User: The target is a CesT family type III secretion system chaperone from Lacisediminimonas.

Target sequence: MSWIEQSIKQFGRSVGISSLAFDGDGALRLGTGSGGTIELHHQHELSPPALLIIVSELVGFNRAARLRAALRLADFRQQAVSPLHVALDGDQLVLATRMDERAFSHPALESVLDQLDRLHLHIAERG

Starting nanobody, numbered sequentially like the target: QVQLVESGGGLVQPGRSLRLSCAASGYFFVLFGEAWYRQAPGKQRELVASIYRFGGTDYADSVKGRFTISRDNGKNTVYLQMNSLKPEDTAVYYCNVNGNGYWGQGTQVTVSS

Backbone model:
């Protein structure tokens, strides 16, 4: 069992999901209670291999302003998460980052997820 | 559909404490971020404290050291412990998930001698 798989198993235990694993496409998806999602994609074909970490949240209001705020964050190198990728997918604001496979761990994943949540809140405050 | 209900407000003297509760219903608690806001009459709503999915927290400078945000995942509830209350803390307090635009009634906190 790879370190990546062990880290996902540990993460699953910490959030109460006993069988959390990547699917056959190297993807893992969790719904949130707020109508959003957490996604991980193991991009082992990259050089170096990476984990794409995505937090998406529903945006009911001011979606254009929220997108603008999110793009400003991506442009100004003022966040703890780098790189920051931003998209609007239907009614969801998508924030994503990529982590070198060798930096991935259960604590690192939790830290990145909290930082993406912080960015979502920051964007909501400004949009 | 998530519903958040604030409680625990009241009238207290300066220097006293209150604990606010934000109970979530209609959905399981796992994997969401939550924040407390406050709004005094005639002022804009301001962010007071945030707690993120895995325990990270942030505080407004005006409350840092006096207020503590925490979560009880077993009760699906987020708390705001407010110590050393000042008249300037008088406001309606609200909780919200990621500023999604759906706000409850809030809970009134009044600090007055």
């Amino acid at each position: 069992m790879s370190w990546i798989e062990q880290s996902i198993k540990q993460f699953g235990r910490s959030v109460g999901i006993s069988s959390l694993a990547f699917d056959g496409d190297g993807a893992l998806r969790l719904g949130t209670g707020s109508g959003g999602t957490i996604e991980l994609h193991h991009q082992h074909e990259l050089s170096p291999p990476a984990l794409l970490i995505i937090v998406s949240e529903l945006v009911g209001f001011n979606r254009a302003a929220r997108l603008r705020a999110a793009l400003r964050l991506a442009d100004f190198r003022q966040q703890a998460v780098s790189p920051l990728h931003v998209a609007l997918d239907g009614d969801q604001l998508v924030l994503a980052t990529r982590m070198d496979e060798r930096a991935f761990s259960h604590p690192a994943l939790e830290s990145v997820l909290d930082q993406l949540d912080r960015l979502h809140l920051h964007i909501a405050e400004r949009g | 559909q998530v519903q958040l209900v604030e409680s625990g407000g009241g009238l207290v003297q300066p220097g006293r404490s209150l604990r606010l509760s934000c109970a979530a219903s209609g959905y399981f608690f796992v994997l969401f971020g939550e924040a407390w806001y406050r709004q005094a009459p005639g002022k804009q709503r301001e962010l007071v404290a945030s707690i993120y999915r895995f325990g990270g927290t942030d505080y407004a400078d005006s409350v840092k050291g006096r207020f503590t945000i925490s979560r009880d995942n077993g009760k699906n509830t987020v708390y705001l412990q407010m110590n050393s209350l000042k008249p300037e803390d008088t406001a309606v307090y609200y909780c919200n998930v990621n500023g999604n635009g759906y706000w409850g009634q809030g809970t009134q906190v009044t600090v007055s001698s």

All structures and binding changes here are computed predictions, not measurements.

In the nanobody's CDR2, F54 packs against the target's F11, V15, E110, L113 and D114, and its backbone hydrogen-bonds to D114. Tell me if F54Y compromises binding.

Advisor: Yes, predicted binding is severely compromised, and the mutant has no reliable pose. Tyrosine adds only a hydroxyl, so this partly hydrophobic site probably lacks room or a partner for it.

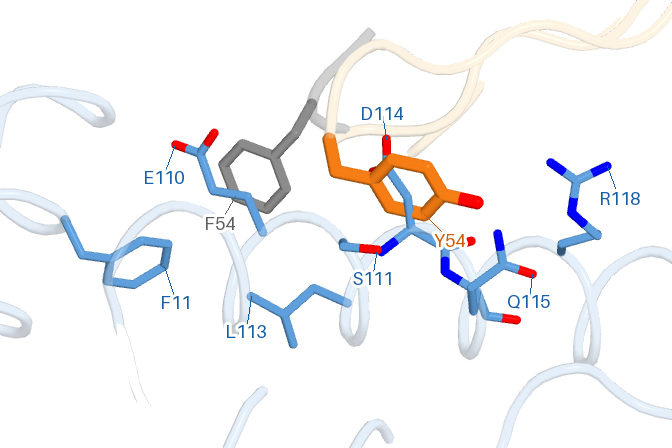
F54Y laid onto the earlier pose near the target's F11, E110, L113 and D114, with the old side chain gray, the new one orange and target residues blue. Each close-up shows one of several predicted models, with close polar atoms joined by dashes; some don't hold up in repeat predictions, and the text doesn't count them.

User: Does F54I+G99Y favour binding or disfavour it? Besides F54, it replaces G99 in CDR3, whose backbone hydrogen-bonds to the target's R66.

Advisor: It strongly disfavours predicted binding, and no dependable pose emerges. Isoleucine may fill the phenyl ring's space poorly, but the effects of the two replacements can't be separated here.

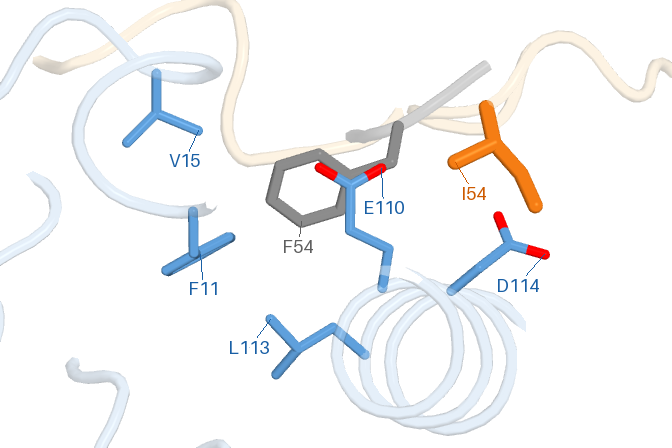
F54I with the target's F11, V15, E110, L113 and D114.

User: In CDR2, Y52 lies against the target's D114, D117, R118 and L121, while D58 forms a salt bridge with R118. Is Y52N+D58S predicted to improve on the starting design?

Advisor: No, it is a large step backward, with the pose left uncertain. Losing a broad ring and a charge pair together plausibly loosens the hold on that target helix.

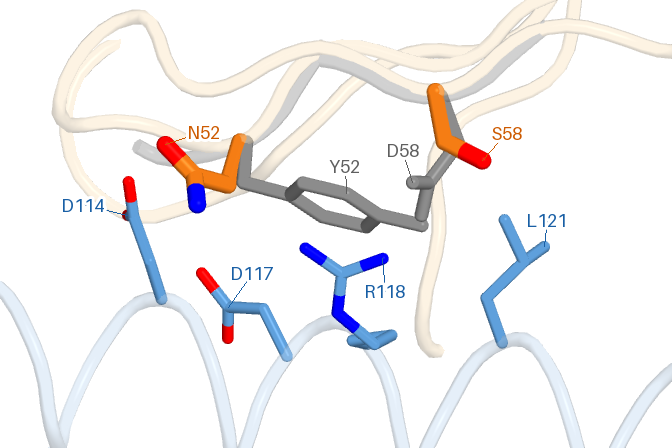
Y52N+D58S laid onto the earlier pose, beside the target's D114, D117, R118 and L121.

User: L31 in CDR1 touches the target's V15, L30 and I38. Is L31I something I'd regret ordering?

Advisor: Probably; predicted binding gets worse, and the mutant can't be placed with confidence. Isoleucine is similarly hydrophobic but branches nearer the backbone, so shape seems to matter on this patch. The starting design remains the reference.

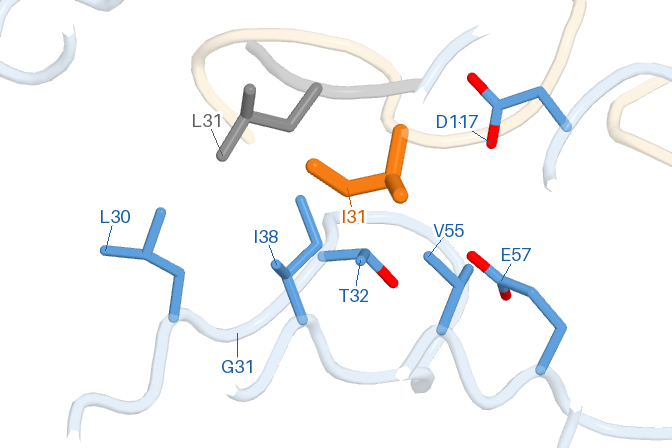
L31I with target residues including L30, I38 and V55.

User: Assess whether G99Y+N100T damages binding. In CDR3, G99 has its backbone bond to the target's R66, which N100 only grazes.

Advisor: It doesn't; predicted binding improves, and this mutant becomes the reference. Y99 packs against the target's E57, D117, H120 and L121 and hydrogen-bonds to D117, while T100 makes no lasting contact. Elsewhere, the nanobody's F32 gains packing on the target's T32 and S34, and its R53 loses a salt bridge to E57.

The contacts suggest that tyrosine fills space glycine left empty, though the replacements arrive together. They also make F54I the likelier source of the loss in F54I+G99Y.

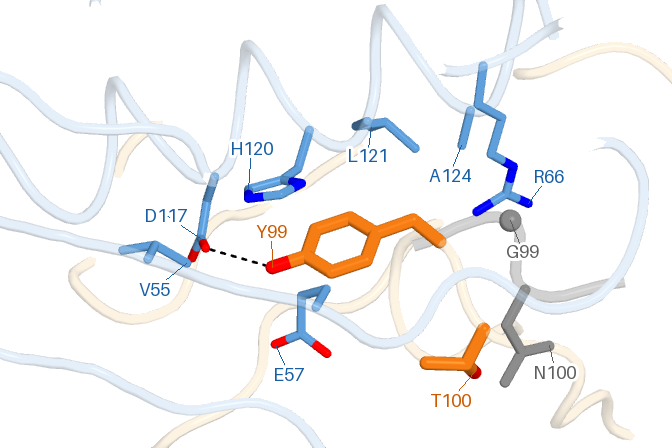
G99Y+N100T with target residues including E57, R66, D117, H120 and L121.

User: G101, also in CDR3, has no stable contact with the target. Is binding lower or higher after G101N?

Advisor: Neither; it is predicted to be essentially the same. Asparagine finds no steady partner either, which probably explains the indifference. The reference keeps G101.

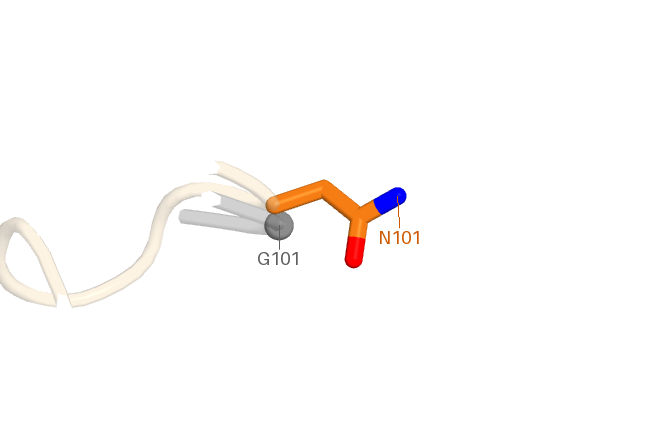
G101N, with no target residue near enough to be drawn.

User: Tell me if Y52N alone compromises binding. In the reference, Y52 still rests on the target's D114, D117, R118 and L121.

Advisor: Yes, predicted binding falls sharply, with no trustworthy pose. This replacement is harmful even with the nanobody's D58 in place, probably because asparagine is too small to cover the helix face as the ring does.

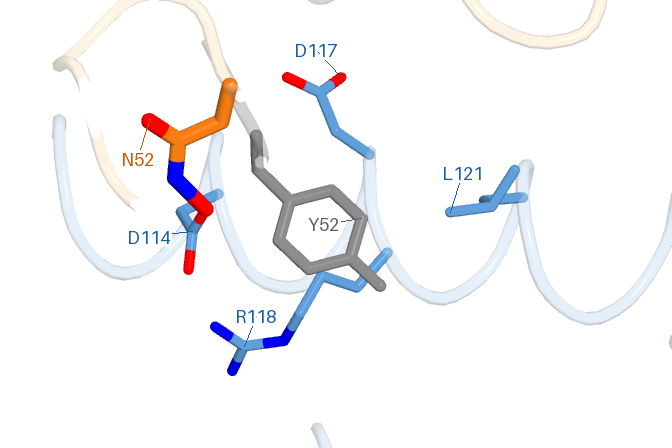
Y52N with the target's D114, D117, R118 and L121.

User: The backbone of G56 in CDR2 hydrogen-bonds to the target's D114. Does G56P favour binding or disfavour it?

Advisor: It disfavours it in the prediction. Proline packs against D114 but has no backbone NH to donate. The neighbouring G55 also loses its bond to D114, and the nanobody's R53 and D58 lose packing on D117 and R118.

New contacts from CDR3 to the target's R66, E57 and S34 don't compensate. Proline probably distorts a turn that needs glycine's flexibility to wrap around the aspartate.

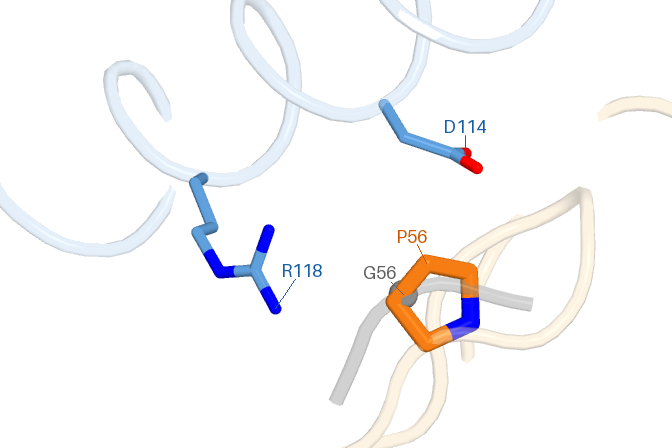
G56P with the target's D114 and R118.

User: T57 in CDR2 only brushes the target's R118, whereas Y99 packs on E57, D117, H120 and L121 and bonds to D117. Is T57D+Y99H predicted to improve on the reference?

Advisor: No, it is far worse, and its pose is unresolved. Histidine may be too short to reproduce tyrosine's bond, and the new aspartate adds negative charge near an acidic helix face. Either could contribute.

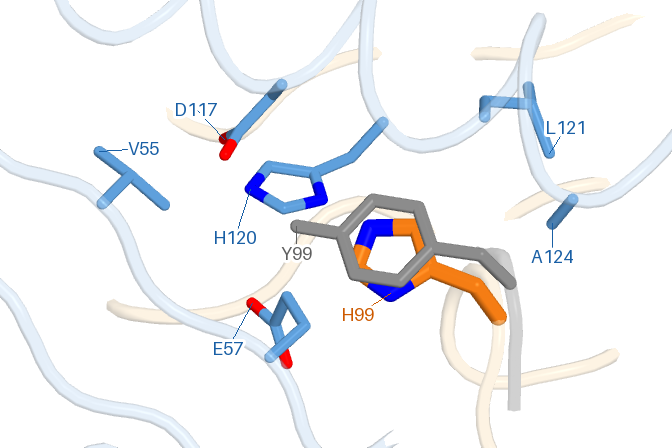
Y99H, from T57D+Y99H, with target residues including E57, D117, H120 and L121.

User: Is Y52N+Y99I something I'd regret ordering? It replaces both tyrosines that touch the target's D117 and L121.

Advisor: Probably; predicted binding gets much worse, without a convincing pose. Y52N is already very costly alone, so this says little about isoleucine at 99.

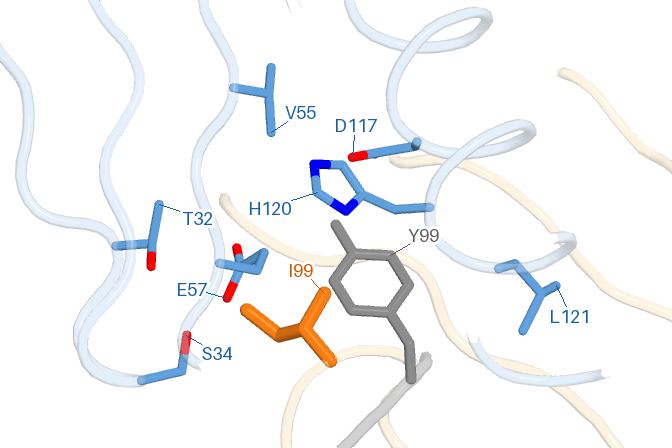
Y99I, from Y52N+Y99I, laid onto the earlier pose near the target's E57, D117, H120 and L121.

User: Assess whether D58F+Y99L damages binding. D58 packs and pairs with the target's R118, and Y99 has its ring contacts and its bond to D117.

Advisor: It does; predicted binding suffers badly. F58 has no steady hold on the target, while L99 keeps the packing on E57, H120 and L121 but loses D117. The nanobody's Y52 also slips off L121, and its R53 stops packing on D117. Hydrophobic bulk apparently can't stand in for the salt bridge and hydrogen bond, though each replacement's share is unknown.

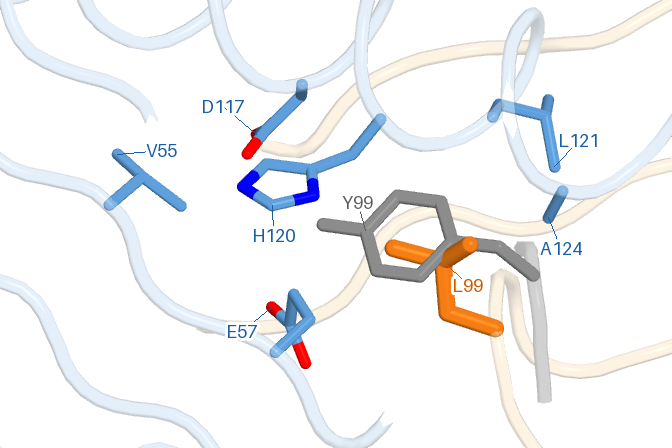
Y99L, from D58F+Y99L, with target residues including E57, D117, H120 and L121.

User: Y52R+Y99D puts charges where the two tyrosines rest on the target's helix around D117 and L121. Is binding lower or higher afterwards?

Advisor: Much lower, as computed, and no pose is well supported. Arginine could reach the target's aspartates but would also sit near its R118, and aspartate at 99 would face E57 and D117. Repulsion and lost ring packing are both plausible causes.

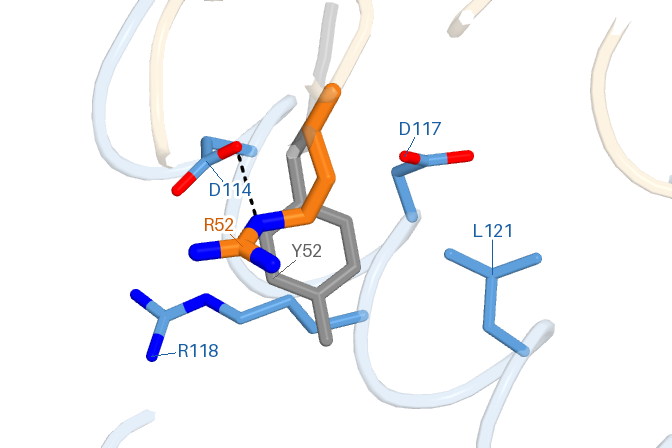
Y52R, from Y52R+Y99D, with the target's D114, D117, R118 and L121.

User: Tell me if Y99G compromises binding. It removes the side chain that touches the target's E57, D117, H120 and L121, and keeps T100.

Advisor: Yes, predicted binding drops steeply, and the placement becomes unreliable. This mutant is the starting design plus N100T, so the tyrosine very likely accounts for the gain from G99Y+N100T.

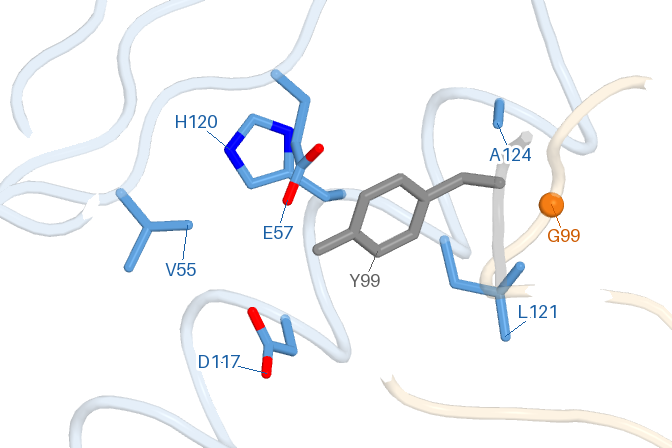
Y99G with target residues including E57, D117, H120 and L121.

User: F32 in CDR1 lies against the target loop of T32, G33 and S34. Does F32N favour binding or disfavour it?

Advisor: It strongly favours predicted binding, and this mutant becomes the reference. N32 hydrogen-bonds to S34 and to the backbone of the target's T32. The nanobody's Y27 gains packing on G33 and S34, and its F28 forms a backbone-to-backbone bond with T32.

This small, polar loop offers hydrogen-bonding groups that a phenyl ring can't use. The compact amide probably satisfies them and lets CDR1 settle closer.

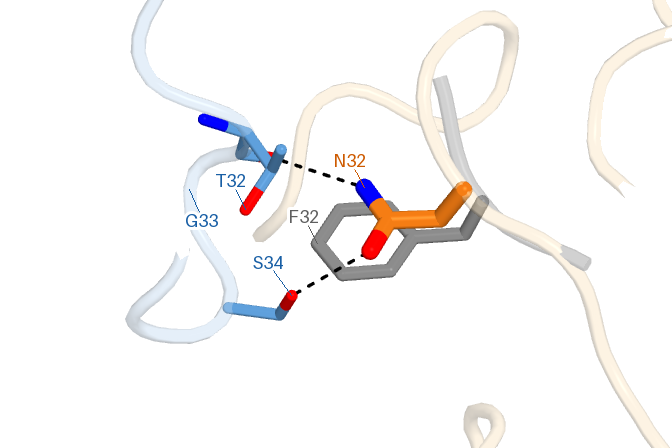
F32N with the target's T32, G33 and S34.

User: Y102 in CDR3 packs against the target's S34. Is Y102W predicted to improve on the reference?

Advisor: No, they are roughly equal. Tryptophan keeps the packing and adds a hydrogen bond to the backbone of S34, and the contacts don't explain why that brings no gain. The reference keeps Y102.

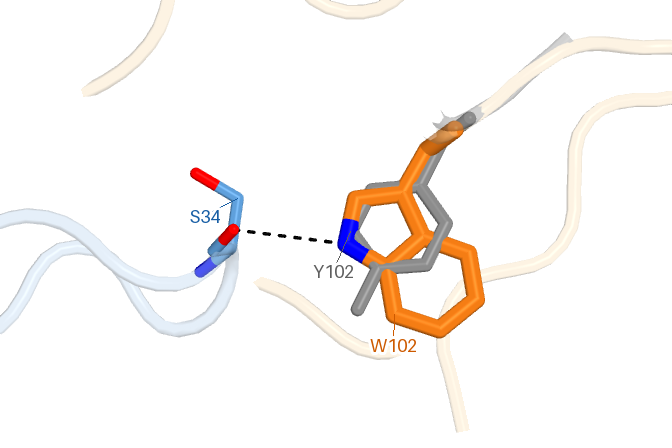
Y102W with the target's S34.

User: Is Y52P something I'd regret ordering? It replaces the ring lying across the target's D114, D117, R118 and L121.

Advisor: Probably; predicted binding gets far worse. Proline hardly reaches D114, the nanobody's R53 loses its backbone bond to that residue, and Y37 in the framework loses both its packing and its hydrogen bond with the target's E125. As with asparagine, the missing ring is a likely cause, and proline may also bend CDR2.

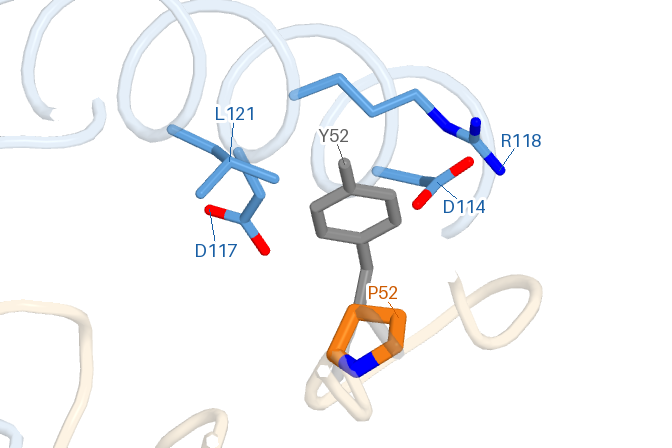
Y52P with the target's D114, D117, R118 and L121.

User: Which design is best overall?

Advisor: F32N+G99Y+N100T, which is predicted to bind far better than the starting design and has a confidently modelled interface.

Its sequence: QVQLVESGGGLVQPGRSLRLSCAASGYFFVLNGEAWYRQAPGKQRELVASIYRFGGTDYADSVKGRFTISRDNGKNTVYLQMNSLKPEDTAVYYCNVNYTGYWGQGTQVTVSS

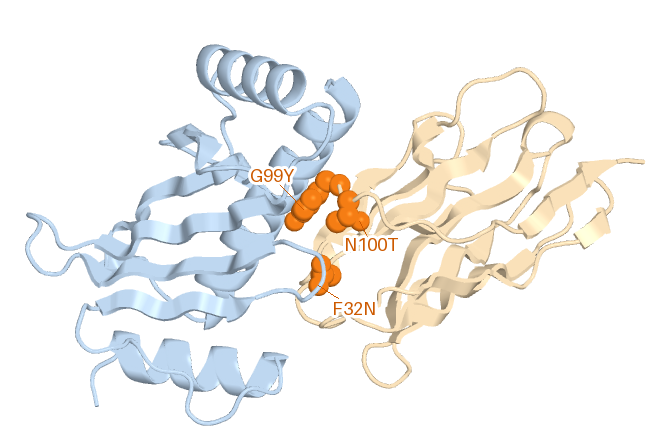
The final complex, with the target pale blue, the nanobody pale orange and the side chains of F32N, G99Y and N100T as orange spheres.

User: What does this target want from a binder?

Advisor: The predictions favour tyrosines at nanobody positions 52 and 99, covering the target's helix around D117 and L121, with Y99 also bonding to D117. They favour phenylalanine at 54 and leucine at 31 on the hydrophobic surface around the target's V15, and a small polar asparagine at 32 against its T32 to S34 loop.

The best design also keeps a CDR2 backbone that bonds to the target's D114, salt bridges from R53 to D117 and from D58 to R118, and a hydrogen bond from Y37 to E125. These are present in the model, but of them only the turn at G56 is tested by a single replacement.

The predictions argue against shrinking either tyrosine, putting proline at 52 or 56, and even close substitutes such as F54Y and L31I. Positions 101 and 102 tolerate the replacements tried, with no predicted gain.